Target, the bacterial addiction module toxin RelE: MLKIEKGTKYAVVYTKAFLRDFRRLDKSDRYDLQKLHTIIQQLADGEILDASPRHHRLHGDMQGFFECHIQGDWLLVYERREKELILVAQRTGTHSALFG

Starting nanobody, numbered sequentially along its chain: QVQLVESGGGLVQPGGRLRLSCAASGFTGTPSIYQWYRQSPGTERELVAAIFRRLGATDYGDSVKGRFTISRDNAKTTVYLEMNSLKPEDTATYYCSANYRRREYWGRGTQVTVSS

Every structure and binding outcome here is a computed prediction; none was measured.

## Mutant 1: L55I, R102I

The binder's L55, in CDR2, rests against target Y14 and F22. Its R102, in CDR3, lies along target K27, S28 and D29 and hydrogen-bonds to the backbone of S28 and Y31. This pair is predicted to bind far worse than the starting design, which remains the running best.

I55 keeps both aromatic partners and adds target H37, while binder R54 settles against target Q34. I102 keeps its neighbors but cannot make side-chain hydrogen bonds. That loss or isoleucine's shape at 55 could be responsible.

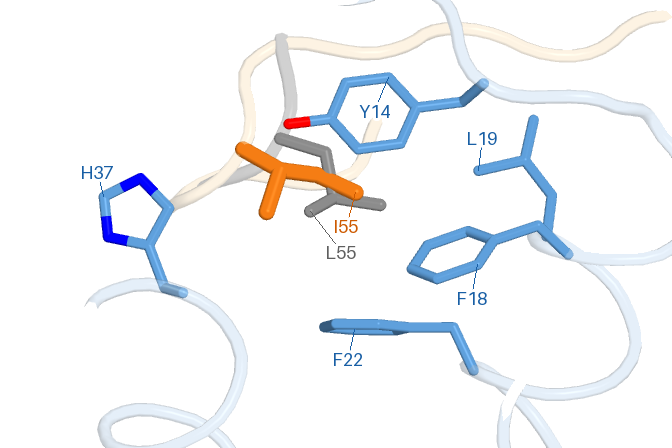
L55I near target Y14, F22 and H37, with the old side chain gray, the new one orange and target residues blue. Throughout, dashed lines are the polar contacts of just the one model drawn; the text counts only contacts that most of the models share.

## Mutant 2: L55I, A57S

L55I now comes with an edit at CDR2's A57, which grazes target M1, Y14 and L19. The edits appear, in the model, to impair binding severely.

I55 still meets target Y14 and F22, and S57 leans on Y14, so the contacts do not explain the drop. Isoleucine branches closer to the backbone than leucine does, which may suit this loop poorly.

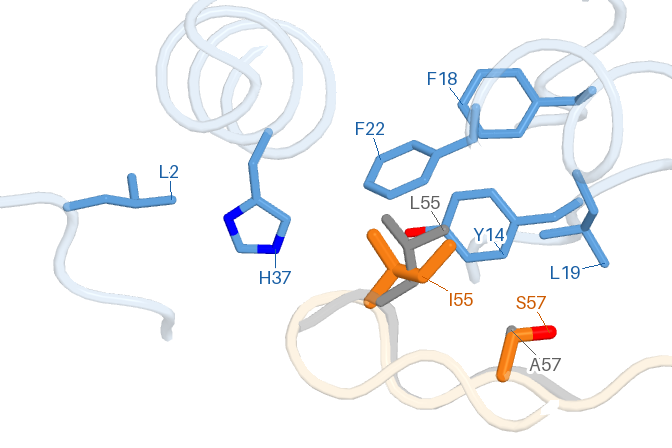
L55I and A57S near target Y14, L19 and F22.

## Mutant 3: L55F, A57R, D59E

Besides L55 and A57, this mutant changes CDR2's D59, which forms a salt bridge with target K16 and touches L19. With these edits introduced, predicted affinity falls sharply.

No reliable binding pose emerges, so the new contacts are unknown. All three side chains grow, and crowding is plausible even though glutamate preserves the charge.

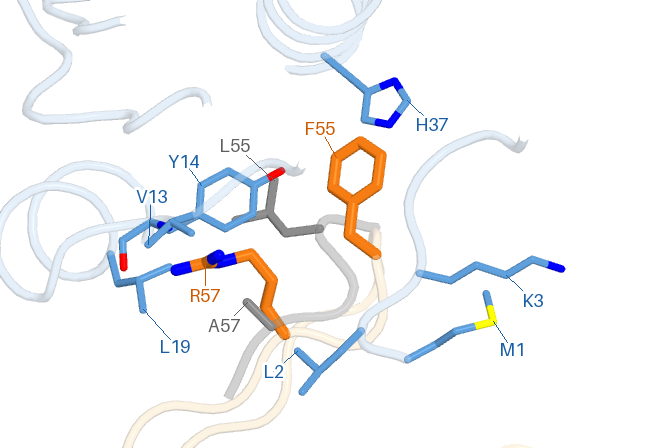
L55F and A57R overlaid on the earlier design's pose, near target Y14, L19 and H37.

## Mutant 4: T58S, D59Q, E104W

In the binder, T58 only brushes target L19, while D59 and CDR3's E104 pair with target K16 and K27, respectively. Introduced together, the edits give a predicted affinity that is badly compromised.

The model cannot place this mutant with confidence. Removing two acidic partners for the target's lysines is a likely cause.

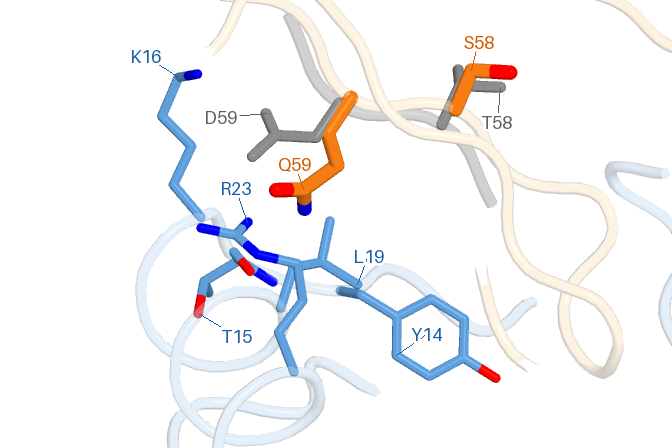
D59Q and T58S overlaid on the earlier design's pose, near target K16 and L19.

## Mutant 5: L55E, D59Y

Binder L55 sits against target Y14 and F22, and binder D59 pairs with target K16. The nanobody carrying both edits greatly underperforms the running best in predicted binding.

Its placement is uncertain. Burying glutamate against aromatic rings would be costly, and tyrosine cannot replace a salt bridge.

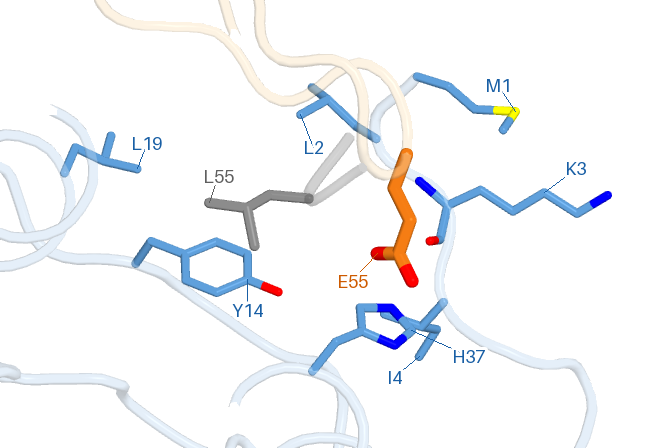
L55E overlaid on the earlier design's pose, near target Y14, L19 and H37.

## Mutant 6: R54K, L55Q, R102N

CDR2's R54 skims target Q34 and H37, L55 meets the target's aromatic patch, and R102 follows its S28–D29 loop. These edits may render the binder far less potent, the prediction suggests.

No trustworthy complex results. Polar glutamine seems a poor substitute for leucine on that patch, though its effect is not isolated.

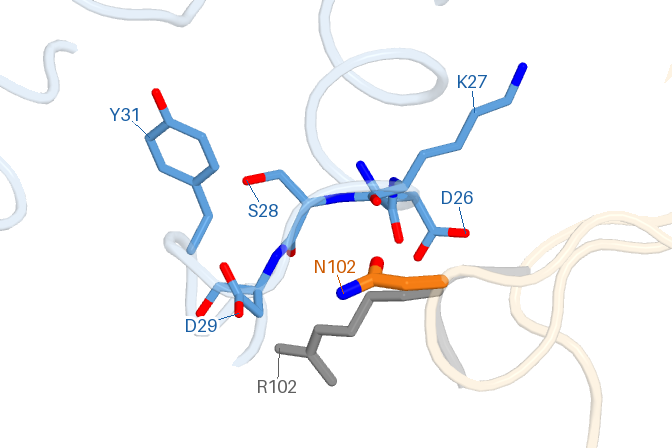
R102N overlaid on the earlier design's pose, near target K27, S28 and D29.

## Mutant 7: F52I, L55Q, T58S

CDR2's F52 covers helical target residues L19, F22 and R23. It changes along with L55, on target Y14 and F22, and the lightly engaged T58. Here's the deal with this mutant: it is expected to bind much worse.

The pose is unresolved. Altering two hydrophobic partners of target F22 probably undermines the interface's center.

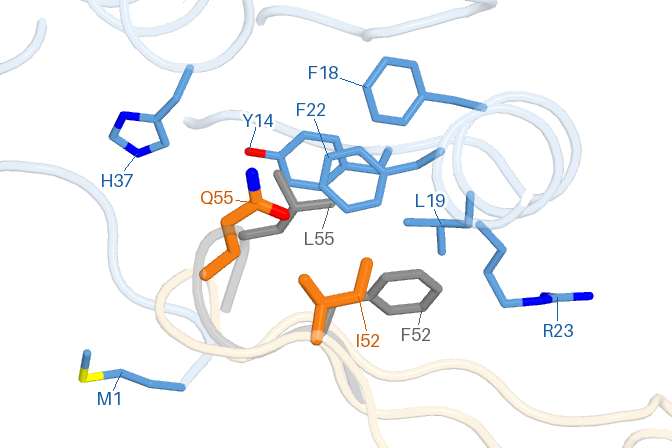
L55Q and F52I overlaid on the earlier design's pose, near target Y14, L19 and F22.

## Mutant 8: I33F, D59M, R102L

CDR1's I33 nestles against target F22, R23 and D26, while binder D59 and R102 make polar bonds to target K16 and the S28 region. The trio appears to impair predicted binding heavily.

Again there is no dependable pose. Added hydrophobic bulk may not fit at 33, and methionine gives up the charge pairing at 59.

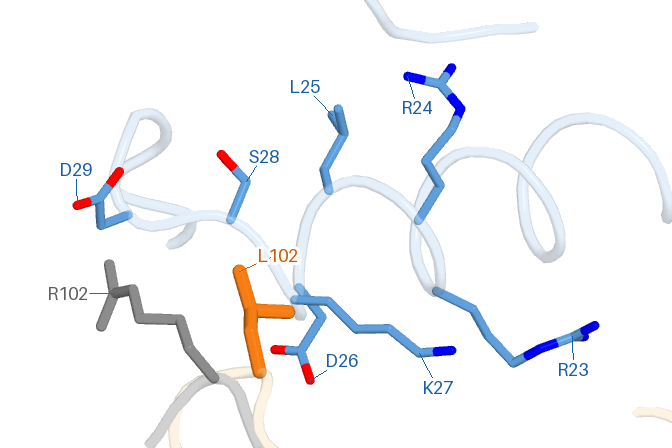
R102L overlaid on the earlier design's pose, near target K27, S28 and D29.

## Mutant 9: R54I, T58K

Both binder residues make only glancing contact, R54 with target Q34 and H37, and T58 with target L19. With these edits introduced, predicted affinity rises, and both carry forward into a new running best.

I54 fits against target L33 and H37, and its backbone hydrogen-bonds to H37. K58 merely grazes target L2. Elsewhere, binder L55 gains target F18 and binder R102 forms a salt bridge with target D29, although binder I33 loses its contacts. A compact hydrophobic residue probably suits this helix face better than arginine, but the edits are not tested separately.

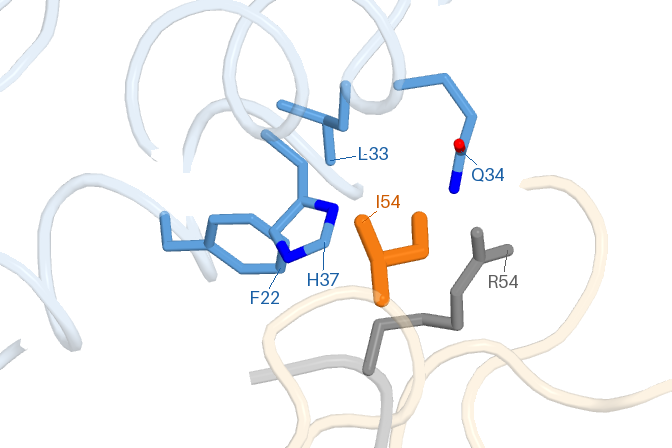
R54I near target F22, L33, Q34 and H37.

## Mutant 10: F52S, L55W

In the running best, F52 covers target L19, F22 and R23, and L55 touches target Y14, F18 and F22. Introduced into the binder, these edits give a computed affinity that is greatly reduced.

The model finds no convincing arrangement. Serine could leave a hollow at 52, while tryptophan could overfill the space at 55.

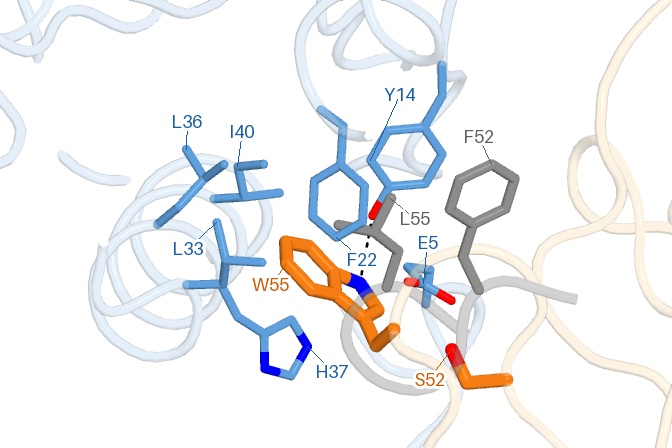
L55W and F52S near target Y14, F22 and H37.

## Mutant 11: F52R, K58D, R102S

Binder F52 lies on the target's L19–R23 stretch, K58 hardly reaches target L2, and R102 bonds to target S28 and D29. This mutant trails the running best by a wide margin in predicted binding.

Its contacts cannot be assigned. Arginine at 52 would bring positive charge onto hydrophobic surface beside target R23, a plausible penalty.

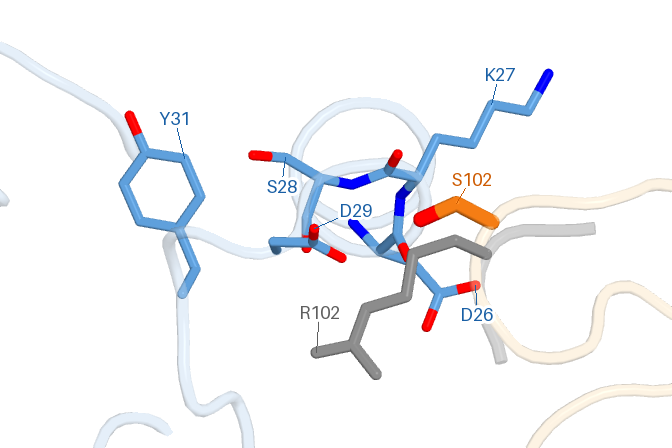
R102S overlaid on the earlier design's pose, near target K27, S28 and D29.

## Mutant 12: G56K, A57V, R102A

CDR2's G56 has no steady partner, and A57 touches target Y14. Binder R102 contacts target K27, hydrogen-bonds to the S28 backbone and pairs with D29. These edits may render the binder more potent, according to the model, and all three join the running best.

K56 rests on target E5, with no salt bridge identified. V57 spreads across target strand residues K3, I4, E5 and Y14. A102 touches target S28 and D29, and binder I33 regains target F22, R23 and D26. Broader strand coverage plausibly drives the gain. R102's polar bonds are dispensable in this combination, which casts doubt on them as the explanation for earlier losses.

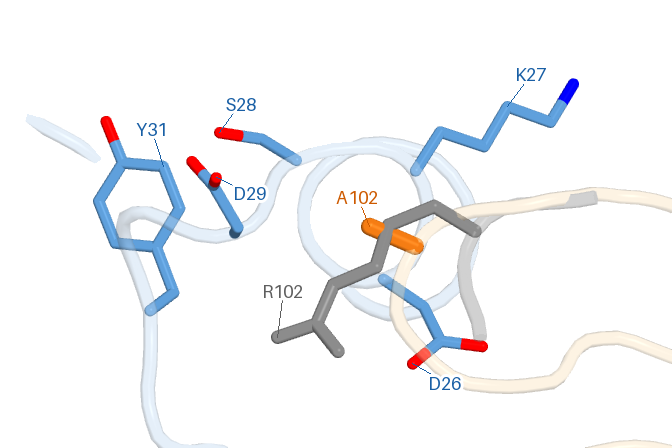
R102A near target K27, S28 and D29.

## Mutant 13: I33D, N99K

Binder I33 contacts target F22, R23 and D26, and CDR3's N99 hydrogen-bonds to that same D26. The deal with this mutant is that it is predicted to bind far worse.

D33 puts negative charge close to target D26, and K99 bonds to the backbone of target R23 instead. The binder also loses Q35's hydrogen bond to target R23 and E104's salt bridge to target K27. Repulsion and a disrupted polar network are likely reasons.

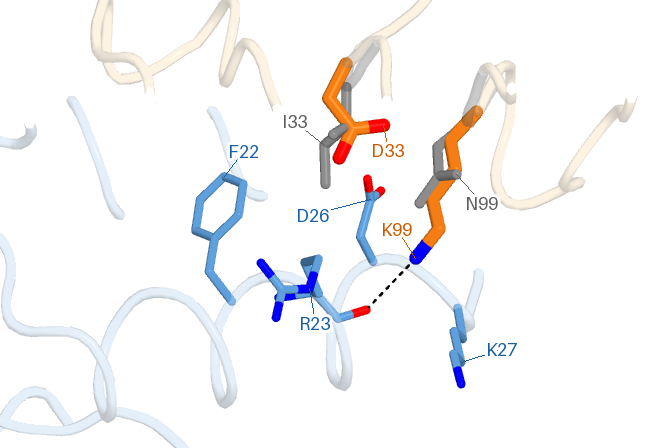
I33D and N99K near target F22, R23, D26 and K27.

## Mutant 14: I33Q, K56L, D59H

Binder I33 sits on the target's F22–D26 stretch and K56 on target E5. Binder D59 touches target K3 and L19 and pairs with K16. The edits appear to weaken modelled binding drastically.

No credible pose is found. Losing hydrophobic contact at 33 and negative charge at 59 could both contribute.

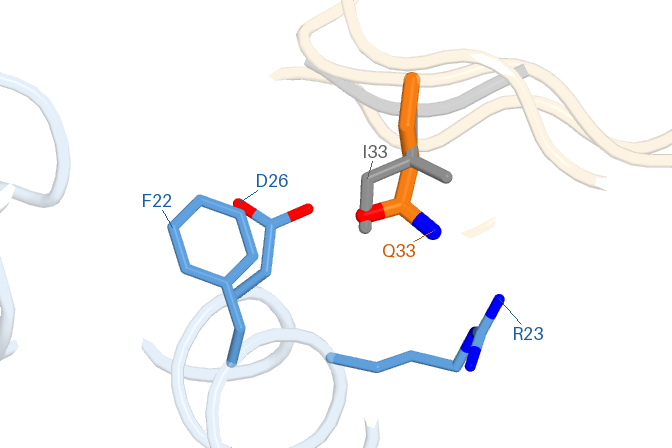
I33Q overlaid on the earlier design's pose, near target F22, R23 and D26.

## Mutant 15: I33T, F52L

Both binder residues touch target F22, with I33 also reaching R23 and D26, and F52 reaching L19. With these edits introduced, predicted affinity falls.

T33 trades its packing for a hydrogen bond to target D26, and L52 keeps only target F22. Binder D59 gains a salt bridge to target R23, but binder Q35 loses its bond there, and V57 slips off target I4 and E5. The new polar bonds apparently cannot repay the lost coverage.

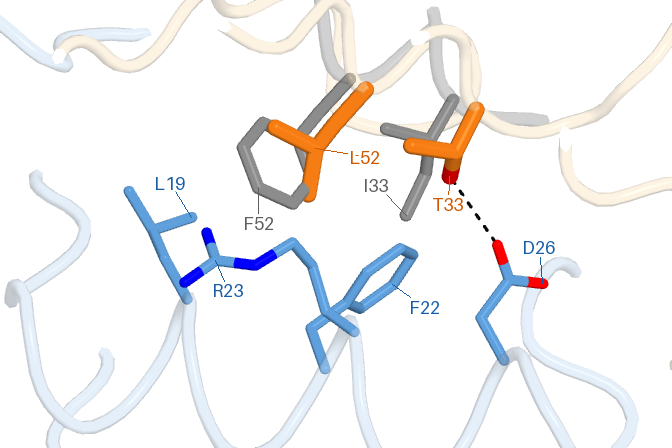
F52L and I33T near target L19, F22, R23 and D26.

## Mutant 16: L55V, A102I

Binder L55 now touches target Y14, F22 and H37, and A102 touches target S28 and D29. Together, the edits give an expected affinity that is severely compromised.

Both replacements keep those partners, yet binder I54, K56 and V57 lose target Q34, E5 and I4, respectively. Like isoleucine, valine branches near the backbone and may shift CDR2, though I102 could share the blame.

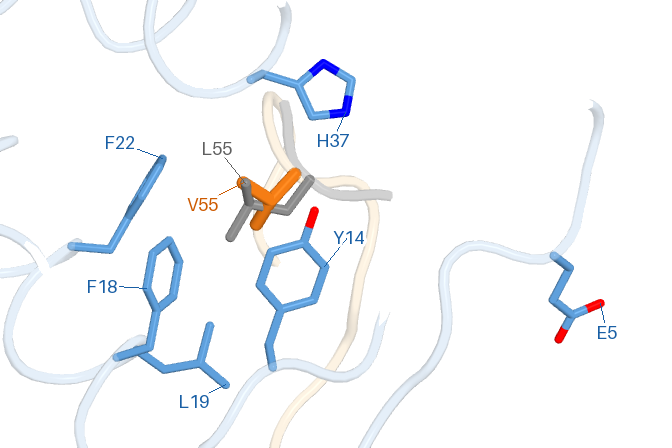
L55V near target Y14, F22 and H37.

## Mutant 17: S32N, F52K, L55Y

CDR1's S32 hydrogen-bonds to target D26, while binder F52 and L55 both contact target F22. This mutant falls far short of the running best in predicted binding.

The model settles on no firm pose. A charge at 52 and a bulky ring at 55 probably disturb the hydrophobic center.

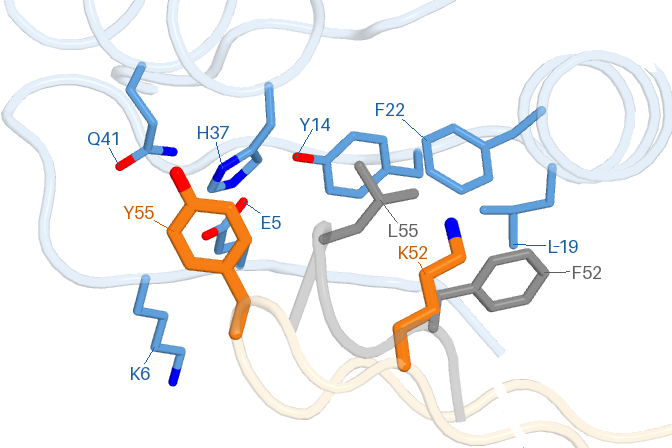
L55Y and F52K overlaid on the earlier design's pose, near target Y14, L19 and F22.

## What this target wants

The best design overall is mutant 12, carrying R54I, G56K, A57V, T58K and R102A: QVQLVESGGGLVQPGGRLRLSCAASGFTGTPSIYQWYRQSPGTERELVAAIFRILKVKDYGDSVKGRFTISRDNAKTTVYLEMNSLKPEDTATYYCSANYRAREYWGRGTQVTVSS

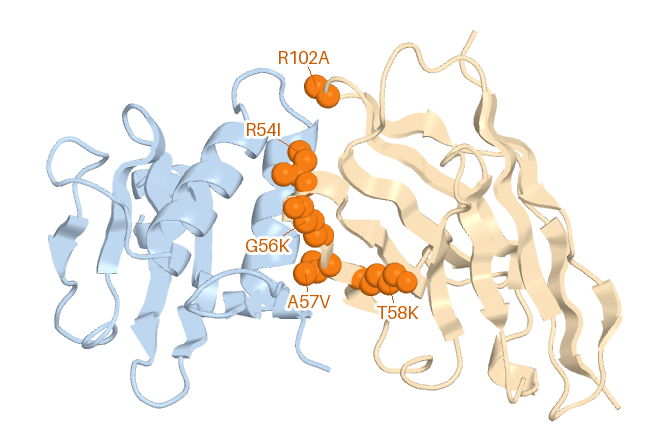
The whole final complex, with the target pale blue, the binder pale orange and side chains that differ from the start as orange spheres.

This design has a confidently modelled interface and is predicted to bind far better than the start. Because edits always come in groups, individual preferences remain inferences.

The predictions favor a closely fitted hydrophobic center, with binder I33, F52, I54 and L55 around target F22. I54 extends it to the target's L33–H37 helix, and V57, beside K56, extends it to the target's strands. Every mutant replacing I33, F52 or L55 fares worse, even with similar side chains.

Around that center, they favor acidic binder residues at 59 and 104 facing target K16 and K27, and neutral hydrogen-bonding ones at S32, N99 and Q35 facing target D26 and R23. The backbone of binder Y60 also bonds to target K16, and a small alanine suffices at 102.

The predictions argue against charged or polar residues in the hydrophobic center, large rings or branching near the backbone at 55, negative charge beside target D26, and giving up the salt bridges to the target's lysines.